Scientist: This site on Dam-replacing domain protein, a bacterial protein, sets an awkward chemical problem. Its helices offer greasy leucines right beside polar glutamines, an acid and a base sit close together on the neighbouring strands, and the chain ends in a leucine and a proline. A binder has to bury oil without stranding charge. Here are the two chains, numbered sequentially from the first residue shown.
Target: MEVEKRGWTLDVLQVVQSLGKMEFTLADVYAHAGSLAKLHPHNRHVRDKIRQQLQVLRDMGLLEFLGGGSYRLP
Starting binder, a nanobody: QVQLVESGGGLVQAGDSLRLSCAASGRTFGIIDVGWFRQAPGKERERVASIEVIGGSTDYADSVKGRFTISRDNAKRTLYLQMNTLKPEDTAVYYCAAKFLSGTTYWGQGTQVTVSS

Co-folded model of the target and the binder:
Amino acid sequence: MEVEKRGWTLDVLQVVQSLGKMEFTLADVYAHAGSLAKLHPHNRHVRDKIRQQLQVLRDMGLLEFLGGGSYRLP
Amino acid sequence: QVQLVESGGGLVQAGDSLRLSCAASGRTFGIIDVGWFRQAPGKERERVASIEVIGGSTDYADSVKGRFTISRDNAKRTLYLQMNTLKPEDTAVYYCAAKFLSGTTYWGQGTQVTVSS
Repeated sequence: MEVEKRGWTLDVLQVVQSLGKMEFTLADVYAHAGSLAKLHPHNRHVRDKIRQQLQVLRDMGLLEFLGGGSYRLP
Repeated sequence: QVQLVESGGGLVQAGDSLRLSCAASGRTFGIIDVGWFRQAPGKERERVASIEVIGGSTDYADSVKGRFTISRDNAKRTLYLQMNTLKPEDTAVYYCAAKFLSGTTYWGQGTQVTVSS
């Protein structure tokens, strides 16, 4: 994986961890969009990237999709 | 917290194959690296093979390259080590390890692999 792609995935994972919730929503993660934008100043589509990275985390087994923008920690 | 349980070890002859399994139970969120380590009597524990969860990158000790293959099955929460062309110097206790984003590493209890001539 390219260094920049790995950095995004780790940053979103750290946001998810920081929520301190077993279940969370897309809105919970979007509340951190500003922080993520500062870490990735060349990305102009932060919310789309967040959704993409949540799917990546699911595919890696690092979270579960409940549907309707809801997620659970495994 | 996570519990890791290794299985599949045993006594085999040189040239044989074995497959080790490591089953994870409990909380697995935050695991970012998984791997197999081994420790022979009188030696330090050494890394055998590892997978970086983000990206899927694998790494192997030079002594096992081409003979051992690490893999994982997320649905079963299981890590595998396929060991082919076993040699007496592969004799060791094999440990499964999982490293969390927090920096903490959890270890299994180990499974003995003994390779006779």
What holds them together at the outset?

Colleague: In the model, the binder's first loop does much of the work. Its Arg27 and Phe29 reach the target's tail, Leu73 and Pro74, and Phe29 also covers Leu13, Val16 and Gln17. From the second loop, Val53 and Ile54 meet Leu62, Leu10 and Met60. Leu101, in the third loop, lies against Leu13, Gln14 and Gln17. Structures and binding effects alike come from a prediction model, so they are reasonable guesses, not measurements.

Scientist: Take G30S first. Gly30 is in the first loop and only grazes the target's Leu62. What consequence does adding a small hydroxyl side chain have for binding?

Colleague: Binding is predicted to become weaker, so Gly30 stays. The model can't place this interface reliably, which leaves no new contacts to read. Perhaps the loop has little room for a side chain here, but the contacts don't show it.

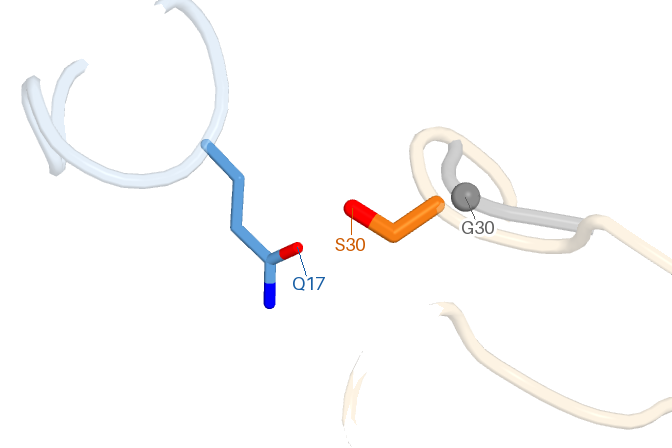
Close-up of G30S, with the old side chain in gray, the new one in orange and the target's Gln17 in blue. Dashes in these pictures mark polar contacts in a single prediction; a bond that most other predictions lack is treated as absent in the text.

Scientist: Now T28G, against the same baseline. Thr28 just brushes the target's Pro74, and glycine removes its side chain. Is binding gained or reduced?

Colleague: Reduced, by the model's estimate, and the baseline keeps Thr28. Again the complex isn't placed with confidence. Glycine makes a loop more flexible, which may cost something, though no contact confirms that.

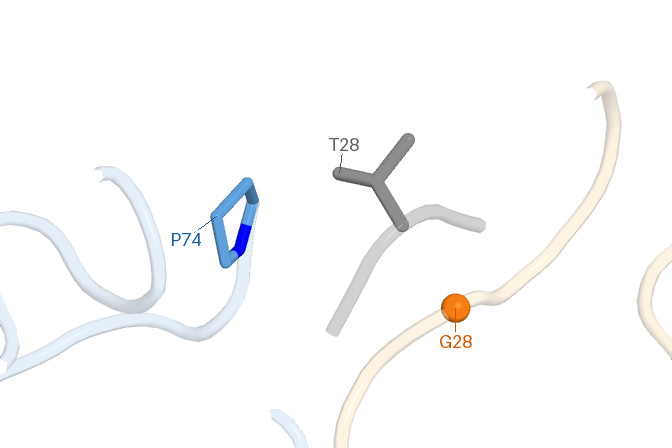
Close-up of T28G beside the target's Pro74.

Scientist: Suppose one candidate carries T28V and G30A together. The old residues make only those glancing contacts with Pro74 and Leu62. Would it lose grip on the target?

Colleague: Yes, its grip is expected to loosen, and neither mutation is kept. There is no trustworthy arrangement to inspect, and the two changes can't be separated. Small greasy side chains at both positions are evidently no remedy in the model.

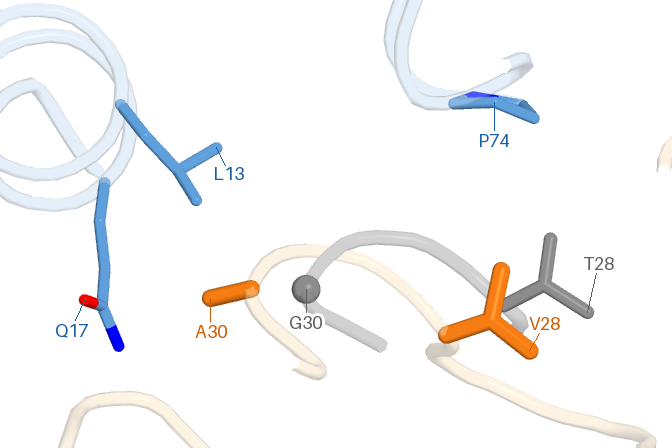
Close-up of T28V and G30A with the target's Leu13, Gln17 and Pro74.

Scientist: What consequence does T28G combined with I32Y have? Thr28 touches Pro74 lightly, and Ile32 barely meets the target's Leu13.

Colleague: Binding is predicted to become much stronger, and both mutations enter the baseline. The binder shifts on the target. Gly28 now pairs backbone to backbone with Pro74, and Tyr32 lies against Gln17. Arg27 gains a salt bridge with the target's Glu64, although it also sits near the like-charged Arg72. Phe29 gives up Leu13, Val16 and Gln17. The new charge pairing may explain part of the gain. T28G alone looked worse from the start, so it can't be credited by itself, and I32Y hasn't been isolated.

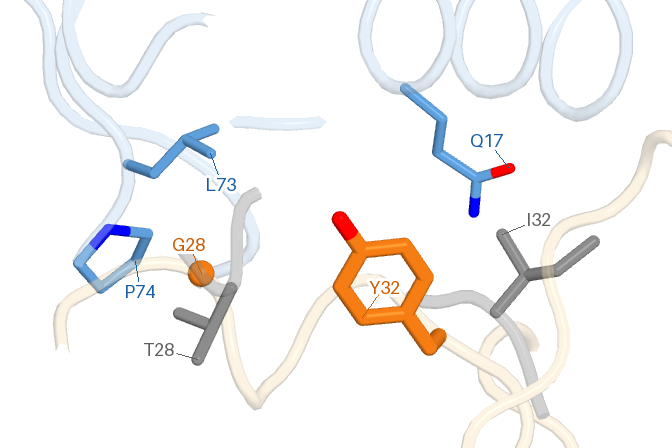
Close-up of T28G and I32Y, the old binder laid onto the new pose, with the target's Gln17, Leu73 and Pro74.

Scientist: On that new baseline, consider G30P with L101M. Gly30 still only skims Leu62, while Leu101 nestles among Leu10, Leu13, Gln14 and Gln17 and its backbone hydrogen-bonds to Gln17. Is binding gained or reduced?

Colleague: Sharply reduced in the prediction, so both changes are dropped. Pro30 finds Pro74, but Met101 keeps only Gln17, and Arg27 loses its packing against Leu73. Methionine's longer, floppier chain may fit the leucine pocket less well, but the proline could be just as responsible.

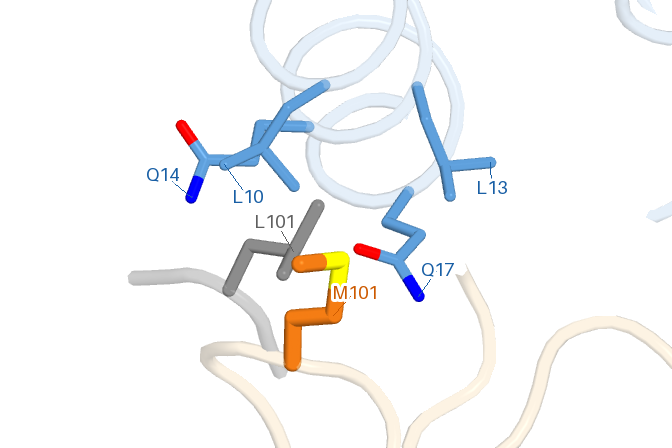
Close-up of L101M with the target's Leu10, Leu13, Gln14 and Gln17.

Scientist: Then L101Y on its own, replacing that same well-buried leucine. Would this candidate lose its grip?

Colleague: Yes, its grip is predicted to loosen a great deal, and Leu101 remains. Tyr101 holds the backbone hydrogen bond to Gln17 but packs only on Gln14. Farther off, Arg27's salt bridge with Glu64 and Tyr32's contact with Gln17 both vanish. A large ring with a polar hydroxyl is probably a poor substitute for leucine between Leu10 and Leu13.

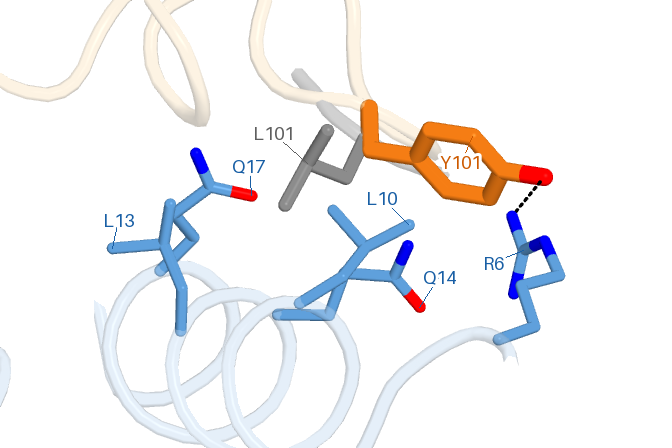
Close-up of L101Y with the target's Arg6, Leu10, Leu13, Gln14 and Gln17.

Scientist: I31V looks gentle. Ile31 packs on Gln17, Leu62 and Leu73, and its backbone hydrogen-bonds to Gln17. What consequence does the mutation have?

Colleague: Much weaker binding, according to the model, so the isoleucine stays. No dependable interface comes back. Valine is one carbon smaller, so it may fill the space less completely, but that is inferred from size alone.

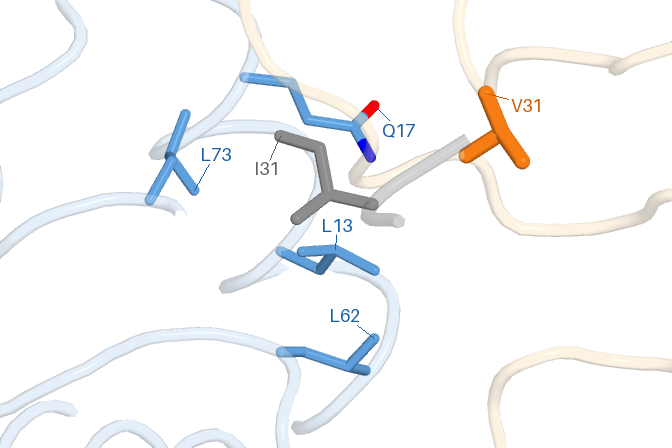
Close-up of I31V with the target's Leu13, Gln17, Leu62 and Leu73.

Scientist: Y32W exchanges one aromatic side chain for a bigger one. Tyr32 lies against Gln17. Is binding gained or reduced?

Colleague: Reduced, in the model's view, and the baseline keeps Tyr32. Trp32 still rests on Gln17, and Ile31 even picks up Pro74. Those contacts don't account for the loss; tryptophan's extra bulk is one possible cause.

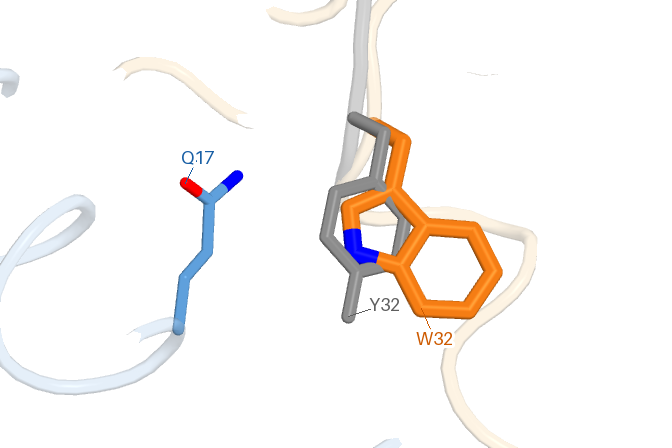
Close-up of Y32W beside the target's Gln17.

Scientist: And Y32M, which takes the ring away from that contact with Gln17? Would the variant lose grip?

Colleague: Yes, and by a wide margin in the prediction, so Tyr32 stays. Met32 has no lasting contact with the target, though Ile31 again gains Pro74. A flat aromatic ring seems better suited to covering Gln17 than a flexible chain.

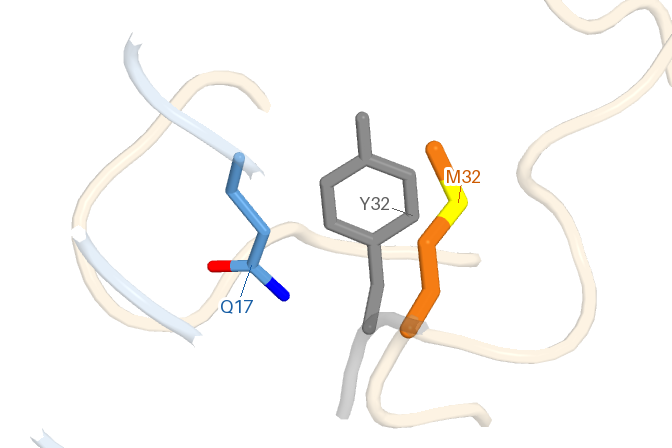
Close-up of Y32M beside the target's Gln17.

Scientist: Turn to R27Y. Arg27 pairs with Glu64, packs on Met22, Arg72, Leu73 and Pro74, and its side chain hydrogen-bonds to the backbone of Leu73. What consequence does losing it have?

Colleague: Binding is computed to become much weaker, and Arg27 is retained. Tyr27 packs only on Gly20, and Gly28's backbone pairing with Pro74 goes too. The likely reason is charge: tyrosine can't form a salt bridge with Glu64.

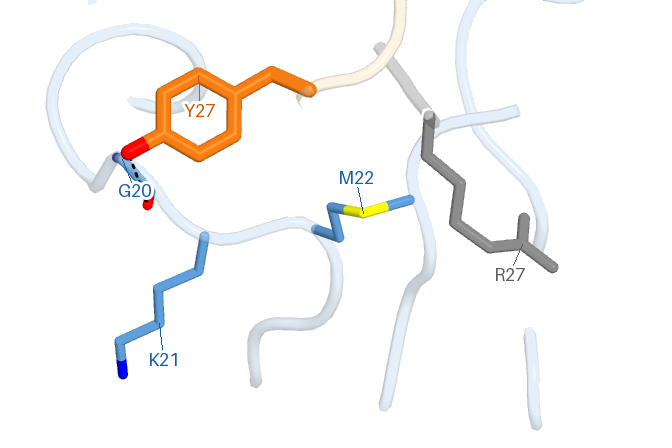
Close-up of R27Y, the old binder laid onto the new pose, with the target's Gly20, Lys21 and Met22.

Scientist: Another candidate joins R27F to S102Y. Arg27 has all those contacts, while Ser102 merely skims Gln14 and Gln17. Is binding gained or reduced?

Colleague: Strongly reduced, the model suggests, and neither change is carried forward. The binder shifts, leaving Phe27 on Met22 and Tyr102 just grazing Leu10. Phe100 gains Leu13 and Gln14, and Ile31 gains Pro74. Against that, the backbone bonds from Gly28 and Ile31 disappear, as does Tyr32's packing. Loss of the positive charge probably matters, but S102Y can't be cleared.

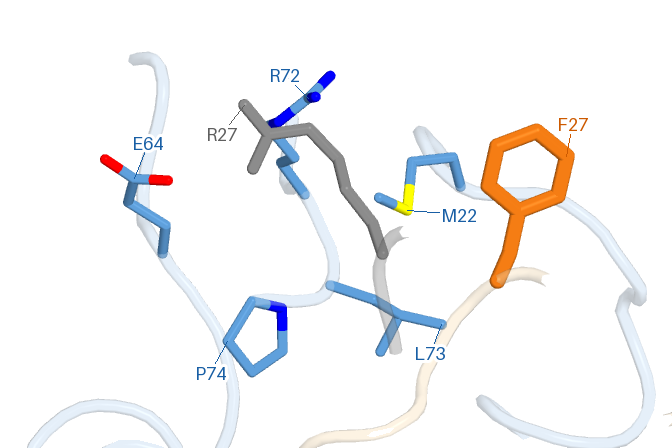
Close-up of R27F with the target's Met22, Glu64, Arg72, Leu73 and Pro74.

Scientist: L101K puts a charge where Leu101 touches Leu10, Leu13, Gln14 and Gln17. Would the binder lose its grip?

Colleague: Yes, its grip is expected to loosen severely, so the leucine stays. Lys101 only grazes the two glutamines. Phe100 swings onto Gly20, Met22 and Leu73, while Tyr32 leaves Gln17 and Val53 leaves Leu62. A charged side chain is a poor partner for Leu10 and Leu13, which is likely the root of it.

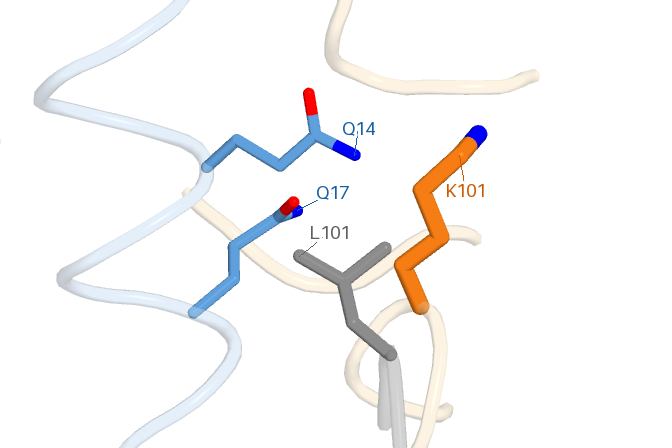
Close-up of L101K, the old binder laid onto the new pose, with the target's Gln14 and Gln17.

Scientist: What consequence does pairing R27H with I54W have? Arg27 holds Glu64 and the tail, and Ile54 packs on Leu10, Leu13 and Met60.

Colleague: Much weaker binding is predicted, and both original residues are kept. The model offers no arrangement firm enough to interpret. Histidine is shorter and usually less charged than arginine, a plausible handicap near Glu64, but the tryptophan may be at fault as well.

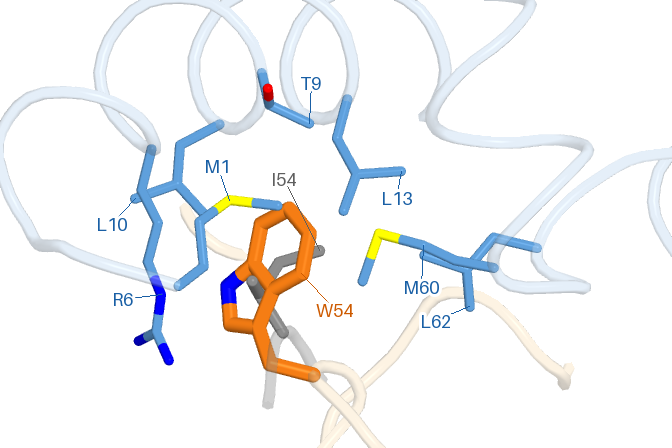
Close-up of I54W with the target's Met1, Arg6, Thr9, Leu10, Leu13, Met60 and Leu62.

Scientist: Same two positions, different chemistry: R27W with I54N, replacing the same arginine and isoleucine contacts. Gained or reduced?

Colleague: Reduced by a large amount, as modelled, so the baseline is unchanged. Once more there are no reliable contacts. Tryptophan gives up the positive charge and asparagine puts a polar group among greasy neighbours. Either could hurt, and this pair can't say which does.

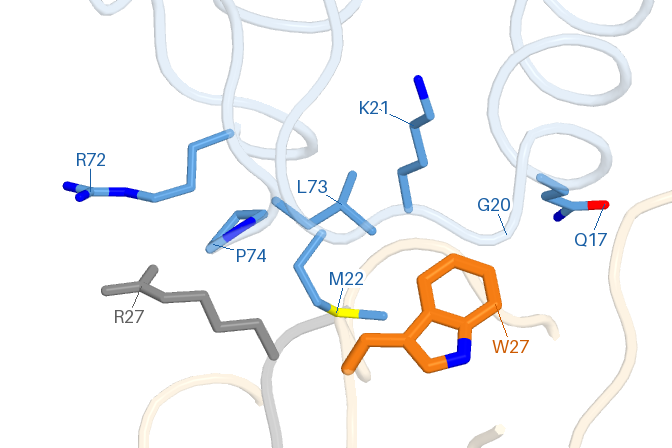
Close-up of R27W, the variant laid onto the earlier design's pose, with the target's Gln17, Gly20, Lys21, Met22, Arg72, Leu73 and Pro74.

Scientist: L101F keeps position 101 greasy but swaps the branched chain among Leu10, Leu13, Gln14 and Gln17 for a ring. Would that lose grip?

Colleague: Yes, very markedly in the prediction, and Leu101 stays. Phe101 packs on Gln14 alone, and the backbone bond to Gln17 is gone. Being greasy isn't enough, it seems; the ring's size and shape probably don't suit the space leucine fills.

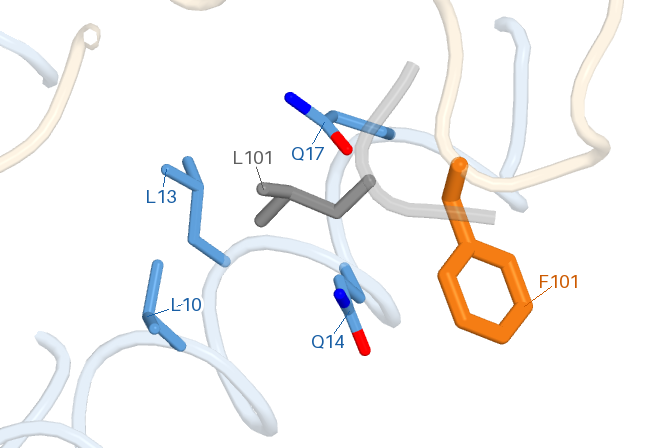
Close-up of L101F with the target's Leu10, Leu13, Gln14 and Gln17.

Scientist: Now V53Y together with L101Y. Val53 packs on Leu13 and Leu62, and Leu101 has its usual neighbours. What consequence follows?

Colleague: Binding is predicted to become much weaker, and both changes are discarded. The interface isn't resolved with any confidence. L101Y did comparable harm alone, so it may be enough to explain this; what V53Y adds remains unknown.

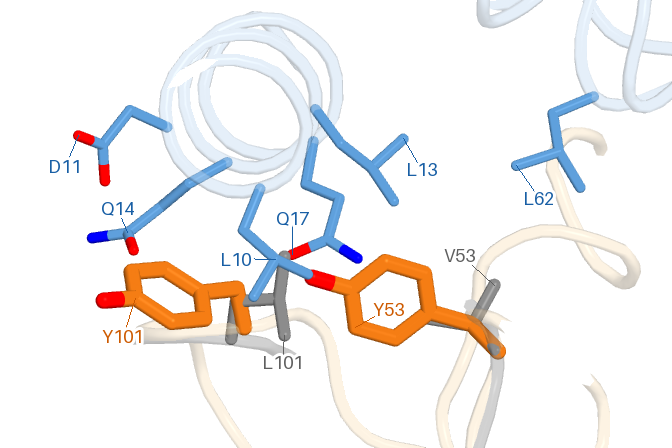
Close-up of V53Y and L101Y, the variant laid onto the earlier design's pose, with the target's Leu10, Asp11, Leu13, Gln14, Gln17 and Leu62.

Scientist: I31H gives Ile31 a polar ring in place of its greasy chain on Gln17, Leu62 and Leu73. Is binding gained or reduced?

Colleague: Heavily reduced, by prediction, so Ile31 remains. His31 keeps the backbone bond to Gln17, still packs on Leu62 and Leu73, and adds a side-chain hydrogen bond to Leu62's backbone. Yet Tyr32 leaves Gln17 and Leu101 leaves Leu13. The extra bond apparently doesn't repay putting a polar ring in a greasy spot.

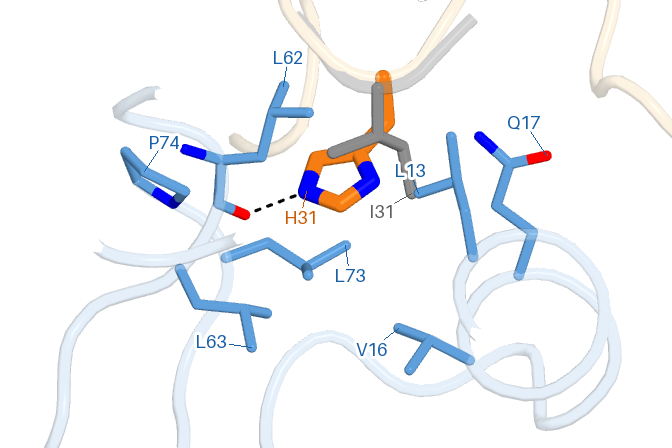
Close-up of I31H with the target's Leu13, Val16, Gln17, Leu62, Leu63, Leu73 and Pro74.

Scientist: F100A trims a whole ring from the third loop. Phe100 packs on Gln17. Would the variant lose grip?

Colleague: No, its grip is predicted to tighten, plainly though not dramatically, and F100A joins the baseline. Ala100 hardly reaches Gln17, so the contacts don't explain the gain. Perhaps the bulky ring was crowding its surroundings more than it helped.

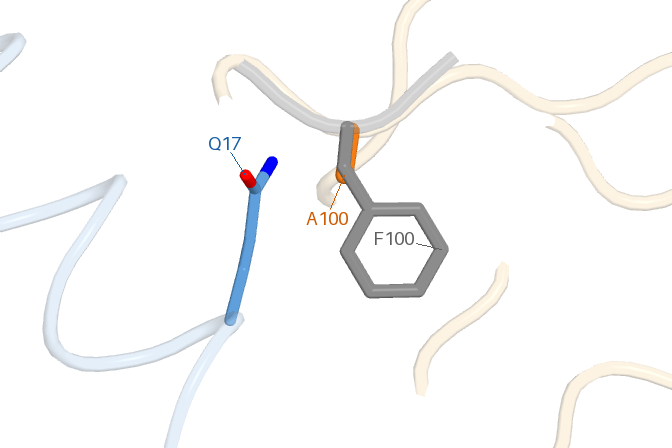
Close-up of F100A beside the target's Gln17.

Scientist: And T104Q? Thr104, also in the third loop, has no steady contact with the target. What consequence does a longer polar side chain have?

Colleague: Essentially none; predicted binding is about the same, and Thr104 is kept. Gln104 doesn't make a steady contact either, which fits a position facing away from the interface.

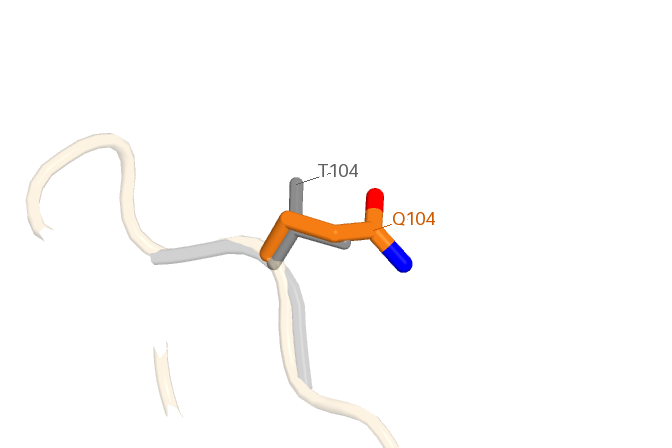
Close-up of T104Q, with no target residue near enough to be drawn.

Scientist: So which design comes out best overall?

Colleague: The one carrying T28G, I32Y and F100A, predicted to bind far more strongly than the start.
Best design: QVQLVESGGGLVQAGDSLRLSCAASGRGFGIYDVGWFRQAPGKERERVASIEVIGGSTDYADSVKGRFTISRDNAKRTLYLQMNTLKPEDTAVYYCAAKALSGTTYWGQGTQVTVSS

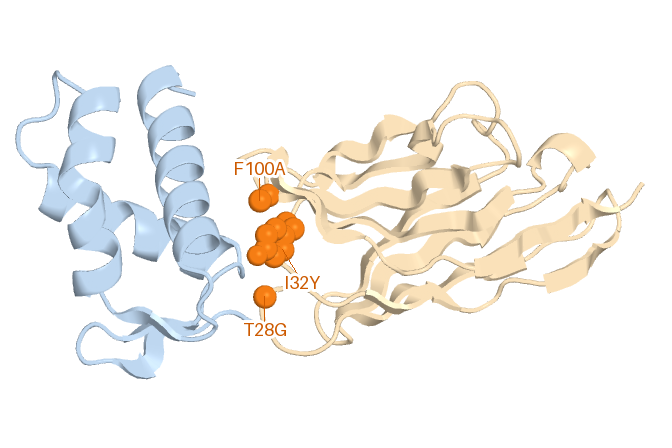
The whole final complex, target in pale blue and binder in pale orange, with the side chains that differ from the start as orange spheres.

Scientist: What does this target want from a binder, then?

Colleague: The predictions favor a long, positively charged arginine at 27, reaching Glu64 and the tail. Tyrosine there fails alone; phenylalanine, histidine and tryptophan fail only in pairs, so their share is less certain. Position 31 wants isoleucine's full greasy bulk against Leu62 and Leu73, since valine and histidine both do badly. Position 32 favors tyrosine over Gln17, with tryptophan a lesser choice and methionine a poor one.

Position 101 wants leucine between Leu10 and Leu13. Tyrosine, phenylalanine and lysine each fail there alone, and methionine fails alongside G30P. Glycine at 28 is favored only in company with Tyr32, and why the pair works isn't settled. Glycine also looks best at 30, although only serine was tested there by itself.

Scientist: And the rest?

Colleague: Keep Val53 and Ile54 as greasy contacts, more cautiously, because their replacements always came with another change. A small residue at 100 is favored over phenylalanine, and 104 seems indifferent to the one swap tried. Above all, the predictions favor avoiding charge or oversized rings at 101 and keeping the positive charge at 27. Nor does an added contact guarantee a better result: Y32W, Y32M and I31H each gain one, yet all three are predicted to bind less well.